Interviewer: The design is a nanobody against a response regulatory domain-containing protein from Methylophilus.

The target sequence: MNILIVEDDLDTREILSELLELQGHAIVTASEAHHALDILRQPSAIDLLITDVSLPGMSGIELAKISKTIQPAIGIMVCSGYGEQHCEALPFSVEWSQKPLEMDAFMAAIERFSGTRQ

The starting nanobody: QVQLQESGGGLVQAGGSLRLSCAASGSDFIILSMGWYRQAPGKEREQVAGIRRNGRTNYADSVKGRFTISRDNDTVYLQMNSLKPEDTAVYYCAARAIGRGGRITAHQYWGQGTQVTVSS

A model of the two together, with the target as the first chain:
């Protein structure tokens, strides 16, 4: 899969990128939502957006909504910390992952996108 | 536990070359990125070069064009050419590793260090 990771923490961004590259995925990263949108507006298809709920300037939920407008077939995974739960009803499926991320659960969630596109 | 074994340090004249090597070992870990750091007396430890498992590299500006990092599995090398007296430091091998289960958390592991001395 072509995966876009949006994460403002450099350490987390590098760990997830290297981990998913080991699994054979092609990874593009952004540290904030504006850069992520610039990537999504390019002609290359992104299969999965992985974003935090809390980003500089724009929530990950807002980013996911715009991302679906730009690339309607894109899968969405949103990572939330303790107390960052989101209850807004959305017109598209979202895979929710609670931080701190756990290896088995995270990889299983990634594998769900490899079998189907949302 | 990840263990790192460094070799290749020594004394060299300015303009000379050295090649450092470091082998990482450990059970139940995935070795992600590897690299080299250095620390001169009275200074903070600084990254010299890094390499990811996919071969992507990064370098400190002070060594670009003179140093080359390379990697073969869990062994990392640093080829140091055109050495200067200001390159004199203890050079440390470093590896980031993640446990195969549990929380997704990487830890940085360090070697014992190898002295590089560049005489004028």

How do they fit together?

Designer: All structures and outcomes here are computed predictions, not measurements. Numbering is sequential along each chain, with no antibody scheme. The nanobody's CDR1 and CDR2 face an acidic helix: L32 rests on target E18, R52 forms salt bridges with target E18 and E21, R53 lies against target L22, and N54 hydrogen-bonds to target E21. In CDR3, R96 pairs with target D11, while I104 nestles among target L19, L101, M103 and F106. The backbones of G102 and I104 hydrogen-bond to those of target M103 and L101, respectively.

Interviewer: What does S to T at position 33 do?

Designer: It is computed to be favorable, and this mutant becomes the running best. S33 in CDR1 only grazes target E18, whereas T33 hydrogen-bonds to it through both backbone and side chain. Threonine's extra methyl may help orient the hydroxyl. Binder R52 also moves a salt bridge from target E18 to E14.

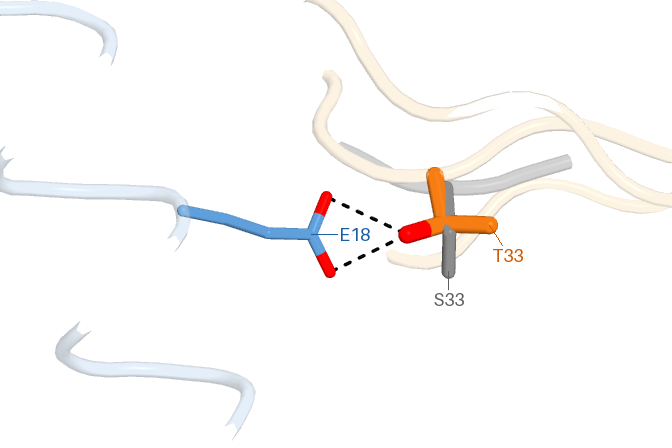
S to T at position 33 beside target E18, with the old side chain gray, the new one orange and the target blue. Each close-up shows one of several predicted models, with close polar atoms joined by dashes; only those that persist from model to model count as bonds in the text.

Interviewer: And G to K at position 99?

Designer: The modelled interface is essentially unchanged, so the running best stands. Either residue at this CDR3 position just brushes target M103, and the lysine finds no acidic partner.

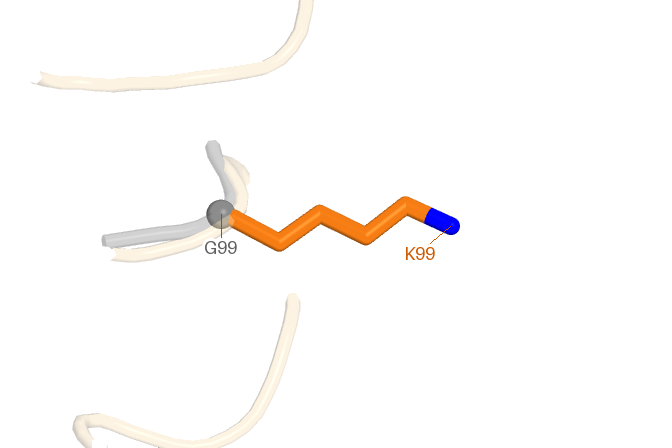
G to K at position 99, with no target residue close enough to draw.

Interviewer: Suppose we combine L to Q at position 32, R to L at 52, R to I at 100 and G to S at 102.

Designer: That is expected to be a much weaker binder, and is dropped. No reliable pose emerges. In the running best, L32 and R52 rest on target E18, R52 pairs with target E14, G102 bonds to target M103, and R100 is peripheral. Several contacts are at risk, so no one mutation can be blamed.

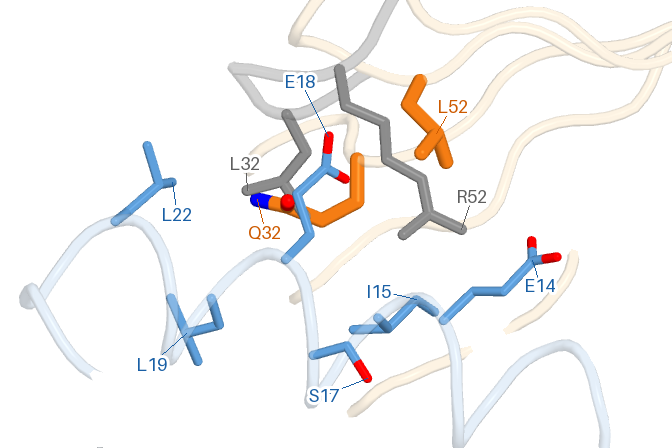
L to Q at position 32 and R to L at 52, near target E14, E18 and L22.

Interviewer: What about I to R at position 30, L to F at 32, G to E at 102 and R to P at 103?

Designer: The modelled interface deteriorates sharply, leaving the placement uncertain, and none is kept. Proline cannot make R103's salt bridge to target E102, and the new glutamate would sit near that same acid. R30 could also bring charge toward the nonpolar target L19 and L22. These are only possible causes.

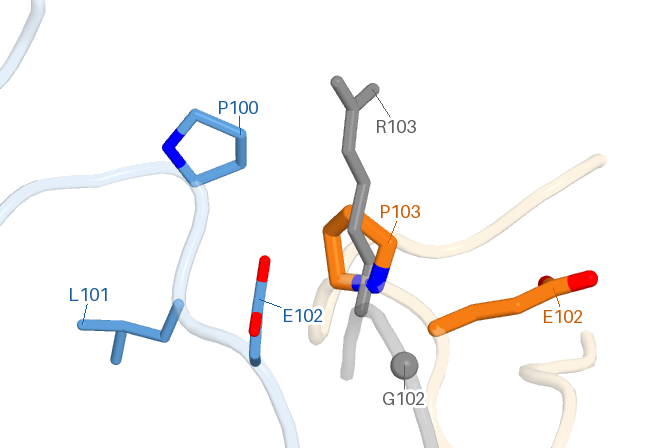
R to P at position 103 and G to E at 102, with target P100, L101 and E102.

Interviewer: Take T to Y at position 33, R to K at 96, I to L at 104 and A to P at 106.

Designer: The set is computed to be unfavorable and is discarded. Without a dependable pose, I can only say what it disturbs: T33's bonds to target E18, R96's salt bridge to target D11, I104's hydrophobic seat and A106's contact with target I15. Even similar replacements change reach and shape.

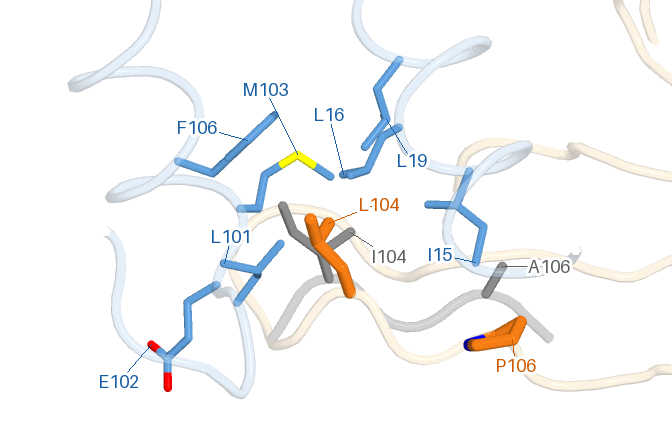
I to L at position 104 and A to P at 106, among target I15, L19, L101 and F106.

Interviewer: How does N to R at position 58 fare?

Designer: It is computed to be neutral and isn't retained. Neither residue at this CDR2 position keeps contact with the target. Binder R52 regains its salt bridge to target E18, without apparent benefit.

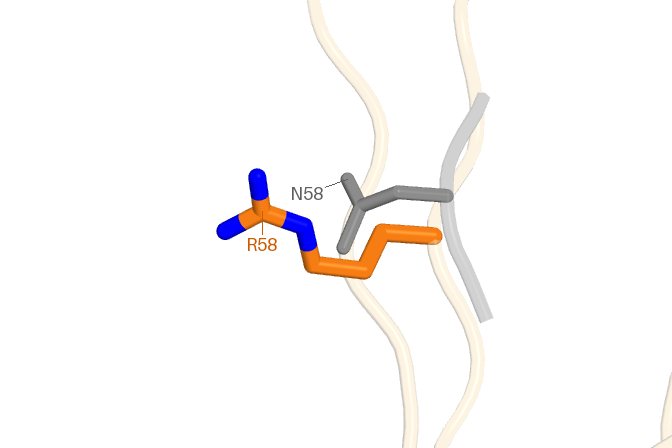
N to R at position 58, with no target residue near enough to show.

Interviewer: And H to Y at position 107?

Designer: The modelled interface holds level, so H107 stays. Neither ring engages the target steadily from this part of CDR3.

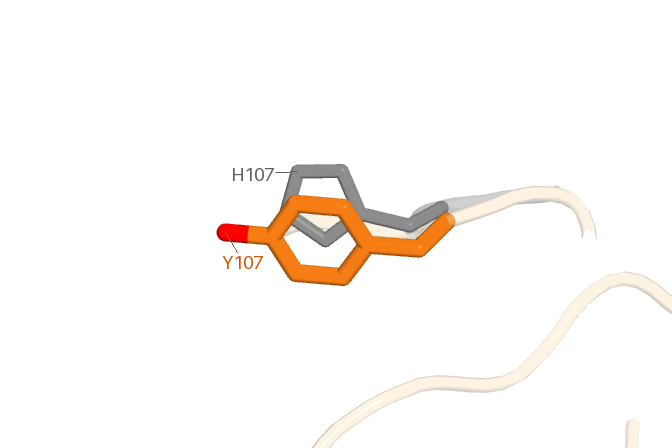
H to Y at position 107, with no target residue within drawing range.

Interviewer: What happens with N to S at position 54, G to T at 101, R to P at 103 and A to G at 106?

Designer: The modelled interface improves, and all four enter the running best. Yet S54 loses the hydrogen bond to target E21, P103 rests on target E102 without arginine's salt bridge, G106 withdraws from target I15, and T101 remains marginal. In return, binder R96 settles against target I15 and binder I98 against target L19. Proline may stiffen CDR3 helpfully, but no mutation is isolated.

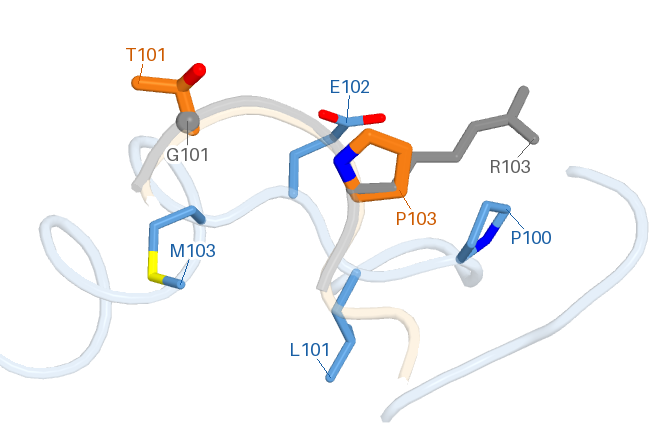
R to P at position 103 and G to T at 101, alongside target P100 through M103.

Interviewer: What does G to S at position 102 do alone?

Designer: It is computed to be strongly unfavorable, so glycine stays. Serine makes hydrogen bonds to target E102 and the backbone of target M103, but glycine's backbone-to-backbone bond with M103 disappears, as does binder P103's contact with target E102. I infer that the loop needs glycine's small size or backbone freedom, which new bonds cannot replace.

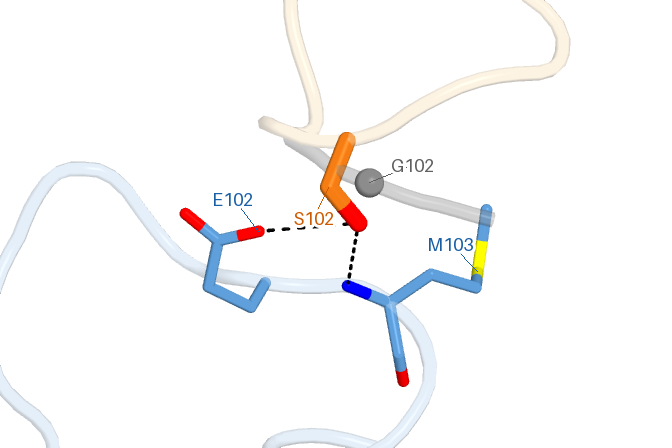
G to S at position 102, beside target E102 and M103.

Interviewer: Consider T to S at position 33, G to P at 99, P to R at 103 and Q to E at 108.

Designer: This is expected to bind about as well as the running best, which stands. S33 keeps only the backbone bond to target E18, while R103 recovers the salt bridge to target E102. Loss and gain may cancel. P99 hardly reaches the target, and E108 has no lasting contact.

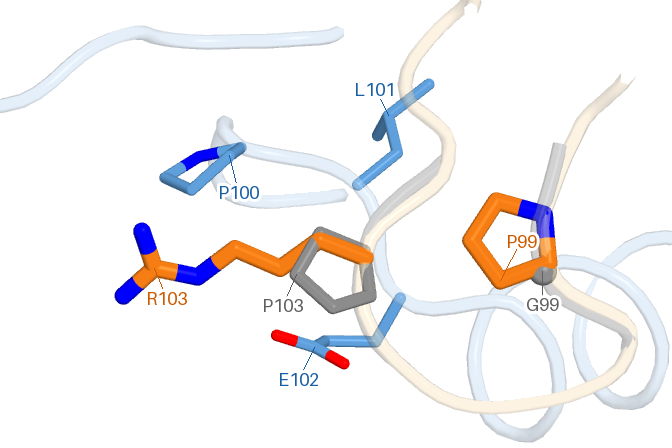
P to R at position 103 and G to P at 99, with target P100, L101 and E102.

Interviewer: And I to L at position 30, L to M at 32, R to H at 100 and G to P at 102?

Designer: The result is computed to be highly unfavorable, with no trustworthy pose, and is set aside. I30 and R100 were marginal, while L32 lay against target I15 and E18. Proline at 102 is a likely culprit: it restricts the backbone that bonded to target M103 and has no amide hydrogen to donate.

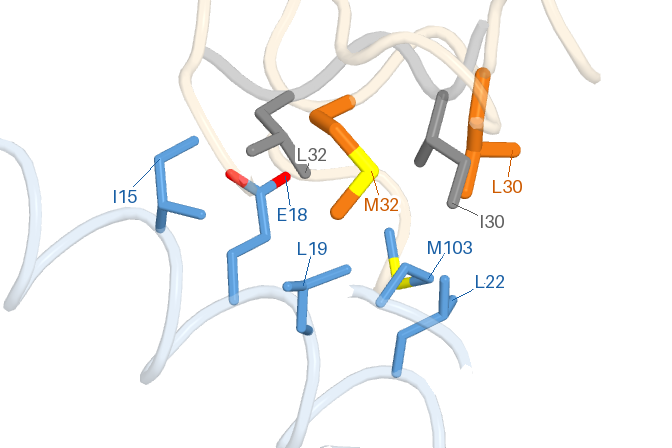
L to M at position 32 and I to L at 30, near target I15, E18, L19 and L22.

Interviewer: What of L to F at position 32, R to K at 52, R to G at 96 and G to A at 99?

Designer: We expect a far weaker binder, and the running best is unchanged. G96 gives up arginine's salt bridges to target D11 and E14. K52 pairs with target E14 but leaves S17 and E18. F32 shifts from target I15 toward L19, binder T33 loses its bonds to target E18, and A99 stays peripheral. The polar network along the helix seems to unravel.

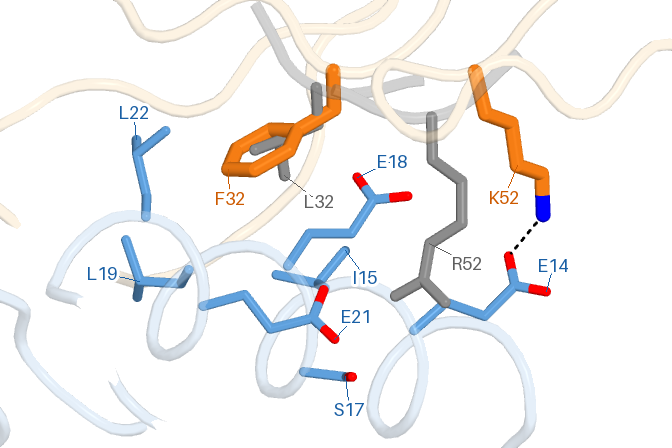
R to K at position 52 and L to F at 32, facing target E14, S17, E18 and L19.

Interviewer: How about D to E at position 28, R to Q at 53, I to V at 98 and G to A at 106?

Designer: The modelled interface is much the same, and none is adopted. Q53 still lies against target L22 but loses a backbone bond to target E18. The shorter V98 keeps target M103 and lets go of L19. A106 meets target I15 as binder R96 leaves it, and position 28 stays out of contact.

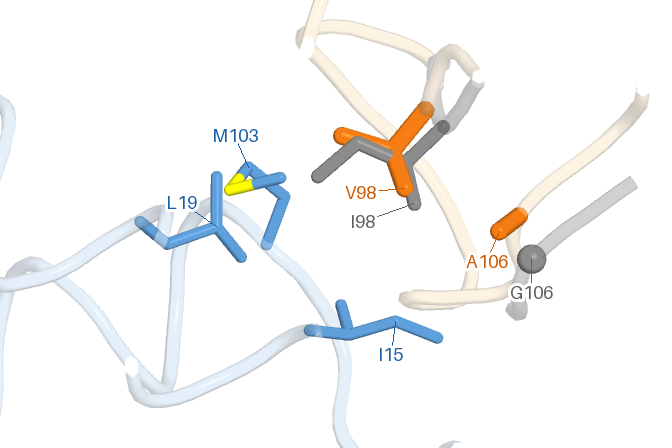
I to V at position 98 and G to A at 106, with target I15, L19 and M103.

Interviewer: And R to K at position 53?

Designer: That is expected to be a stronger binder and becomes the running best. Lysine keeps the contact with target L22, though the backbone bond to target E18 lapses. Its CDR2 neighbors gain: R52 forms a salt bridge and S54 a hydrogen bond, both to target E21. The slimmer side chain may let the loop settle better.

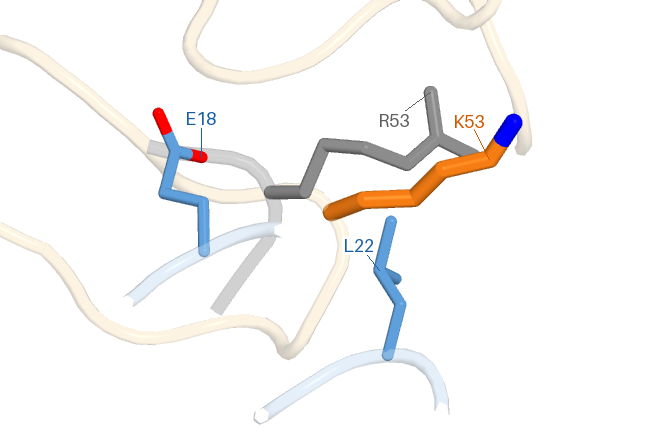
R to K at position 53, next to target E18 and L22.

Interviewer: What does G to M at position 102 give?

Designer: The modelled interface deteriorates severely, so G102 remains. Methionine only skims target E102 and M103, the backbone bond is lost, and binder I98 comes off target M103. Polar serine and nonpolar methionine both suffer here, suggesting that having a side chain at all is the problem.

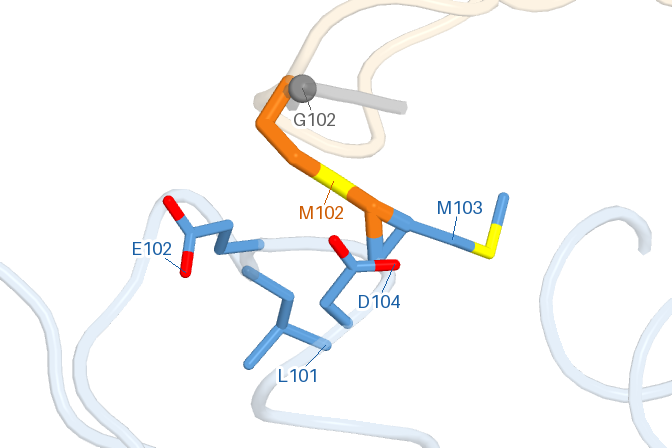
G to M at position 102, beside target L101 through D104.

Interviewer: Now L to N at position 32, I to V at 98, G to S at 102 and P to T at 103.

Designer: These are computed to be very unfavorable and are left behind. The pose is unresolved. L32's contacts with target I15 and E18, I98's with L19 and M103, and P103's with E102 are all at stake, but S102 alone was already very costly and could account for this.

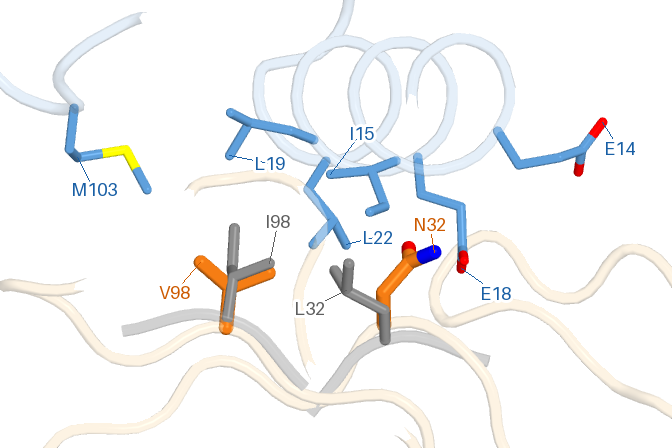
L to N at position 32 and I to V at 98, laid onto the earlier pose near target I15, E18, L19 and M103.

Interviewer: And R to Q at position 52, I to F at 98, G to S at 102 and G to A at 106?

Designer: A much weaker binder is expected, and the mutant isn't kept. The nanobody shifts along the helix. Q52 abandons the salt bridges to target E14 and E21 for target L10, binder L32 and T33 move from target E18 to E14, F98 lies on target I15 and L19, and A106 reaches target D11. S102 again lacks the backbone pairing, so the shift need not be the whole cause.

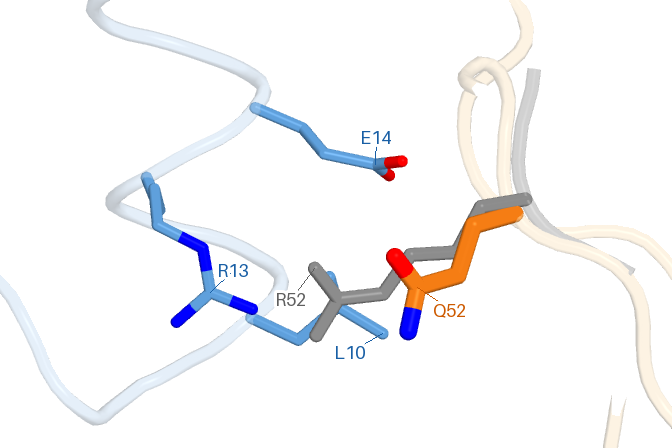
R to Q at position 52, with the old binder laid onto the new pose near target L10, R13 and E14.

Interviewer: What about D to E at position 28, T to A at 57, I to V at 98 and G to Y at 99?

Designer: The modelled interface improves, and this becomes the running best. The contacts don't explain why. E28 and A57 make no steady contact, V98 touches target L19 and M103 more lightly than isoleucine, and Y99 only grazes target M103.

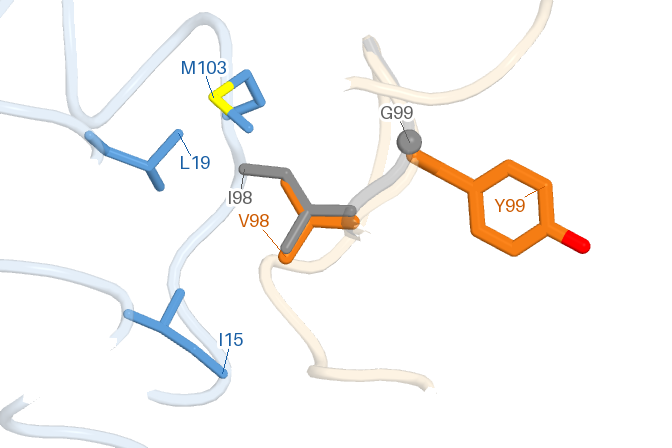
I to V at position 98 and G to Y at 99, near target I15, L19 and M103.

Interviewer: Which design is best overall?

Designer: That last mutant, which has a confident modelled interface and is expected to be a much stronger binder than the start. It carries E28, T33, K53, S54, A57, V98, Y99, T101, P103 and G106.

Its sequence: QVQLQESGGGLVQAGGSLRLSCAASGSEFIILTMGWYRQAPGKEREQVAGIRKSGRANYADSVKGRFTISRDNDTVYLQMNSLKPEDTAVYYCAARAVYRTGPITGHQYWGQGTQVTVSS

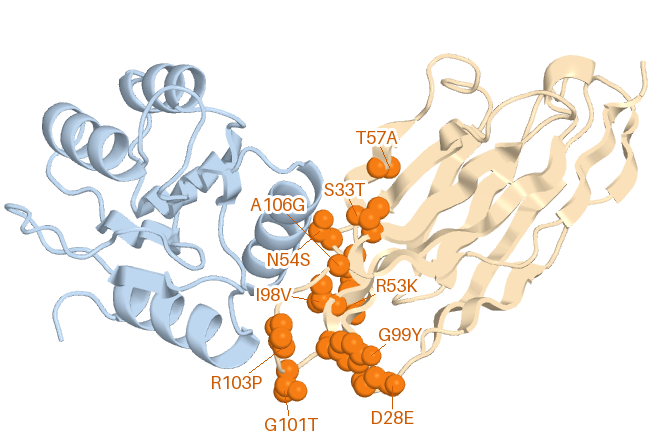
The final complex, target pale blue and binder pale orange, with side chains that differ from the start as orange spheres.

Interviewer: So what does this target want from a binder?

Designer: The predictions favor positive charges and hydrogen-bond donors along its acidic helix: R96 for target D11, R52 for target E14 and E21, R56 and S54 for target E21, and T33 for target E18. Binder L32 supplies a nonpolar contact with target I15 and E18, and lysine is preferred over arginine at 53, against target L22.

In CDR3, they favor glycine at 102, pairing with the backbone of target M103, and the branched, hydrophobic I104, seated among target L16, L19, L101, M103 and F106. Position 103 accepts proline or arginine. The evidence for G102 is direct, whereas L32, R52, R96 and I104 were changed only in groups.

The predictions argue against replacing G102, or stripping the arginines that face the helix. Adding positive charge where it finds no partner, as at 58 or 99, brings no computed gain.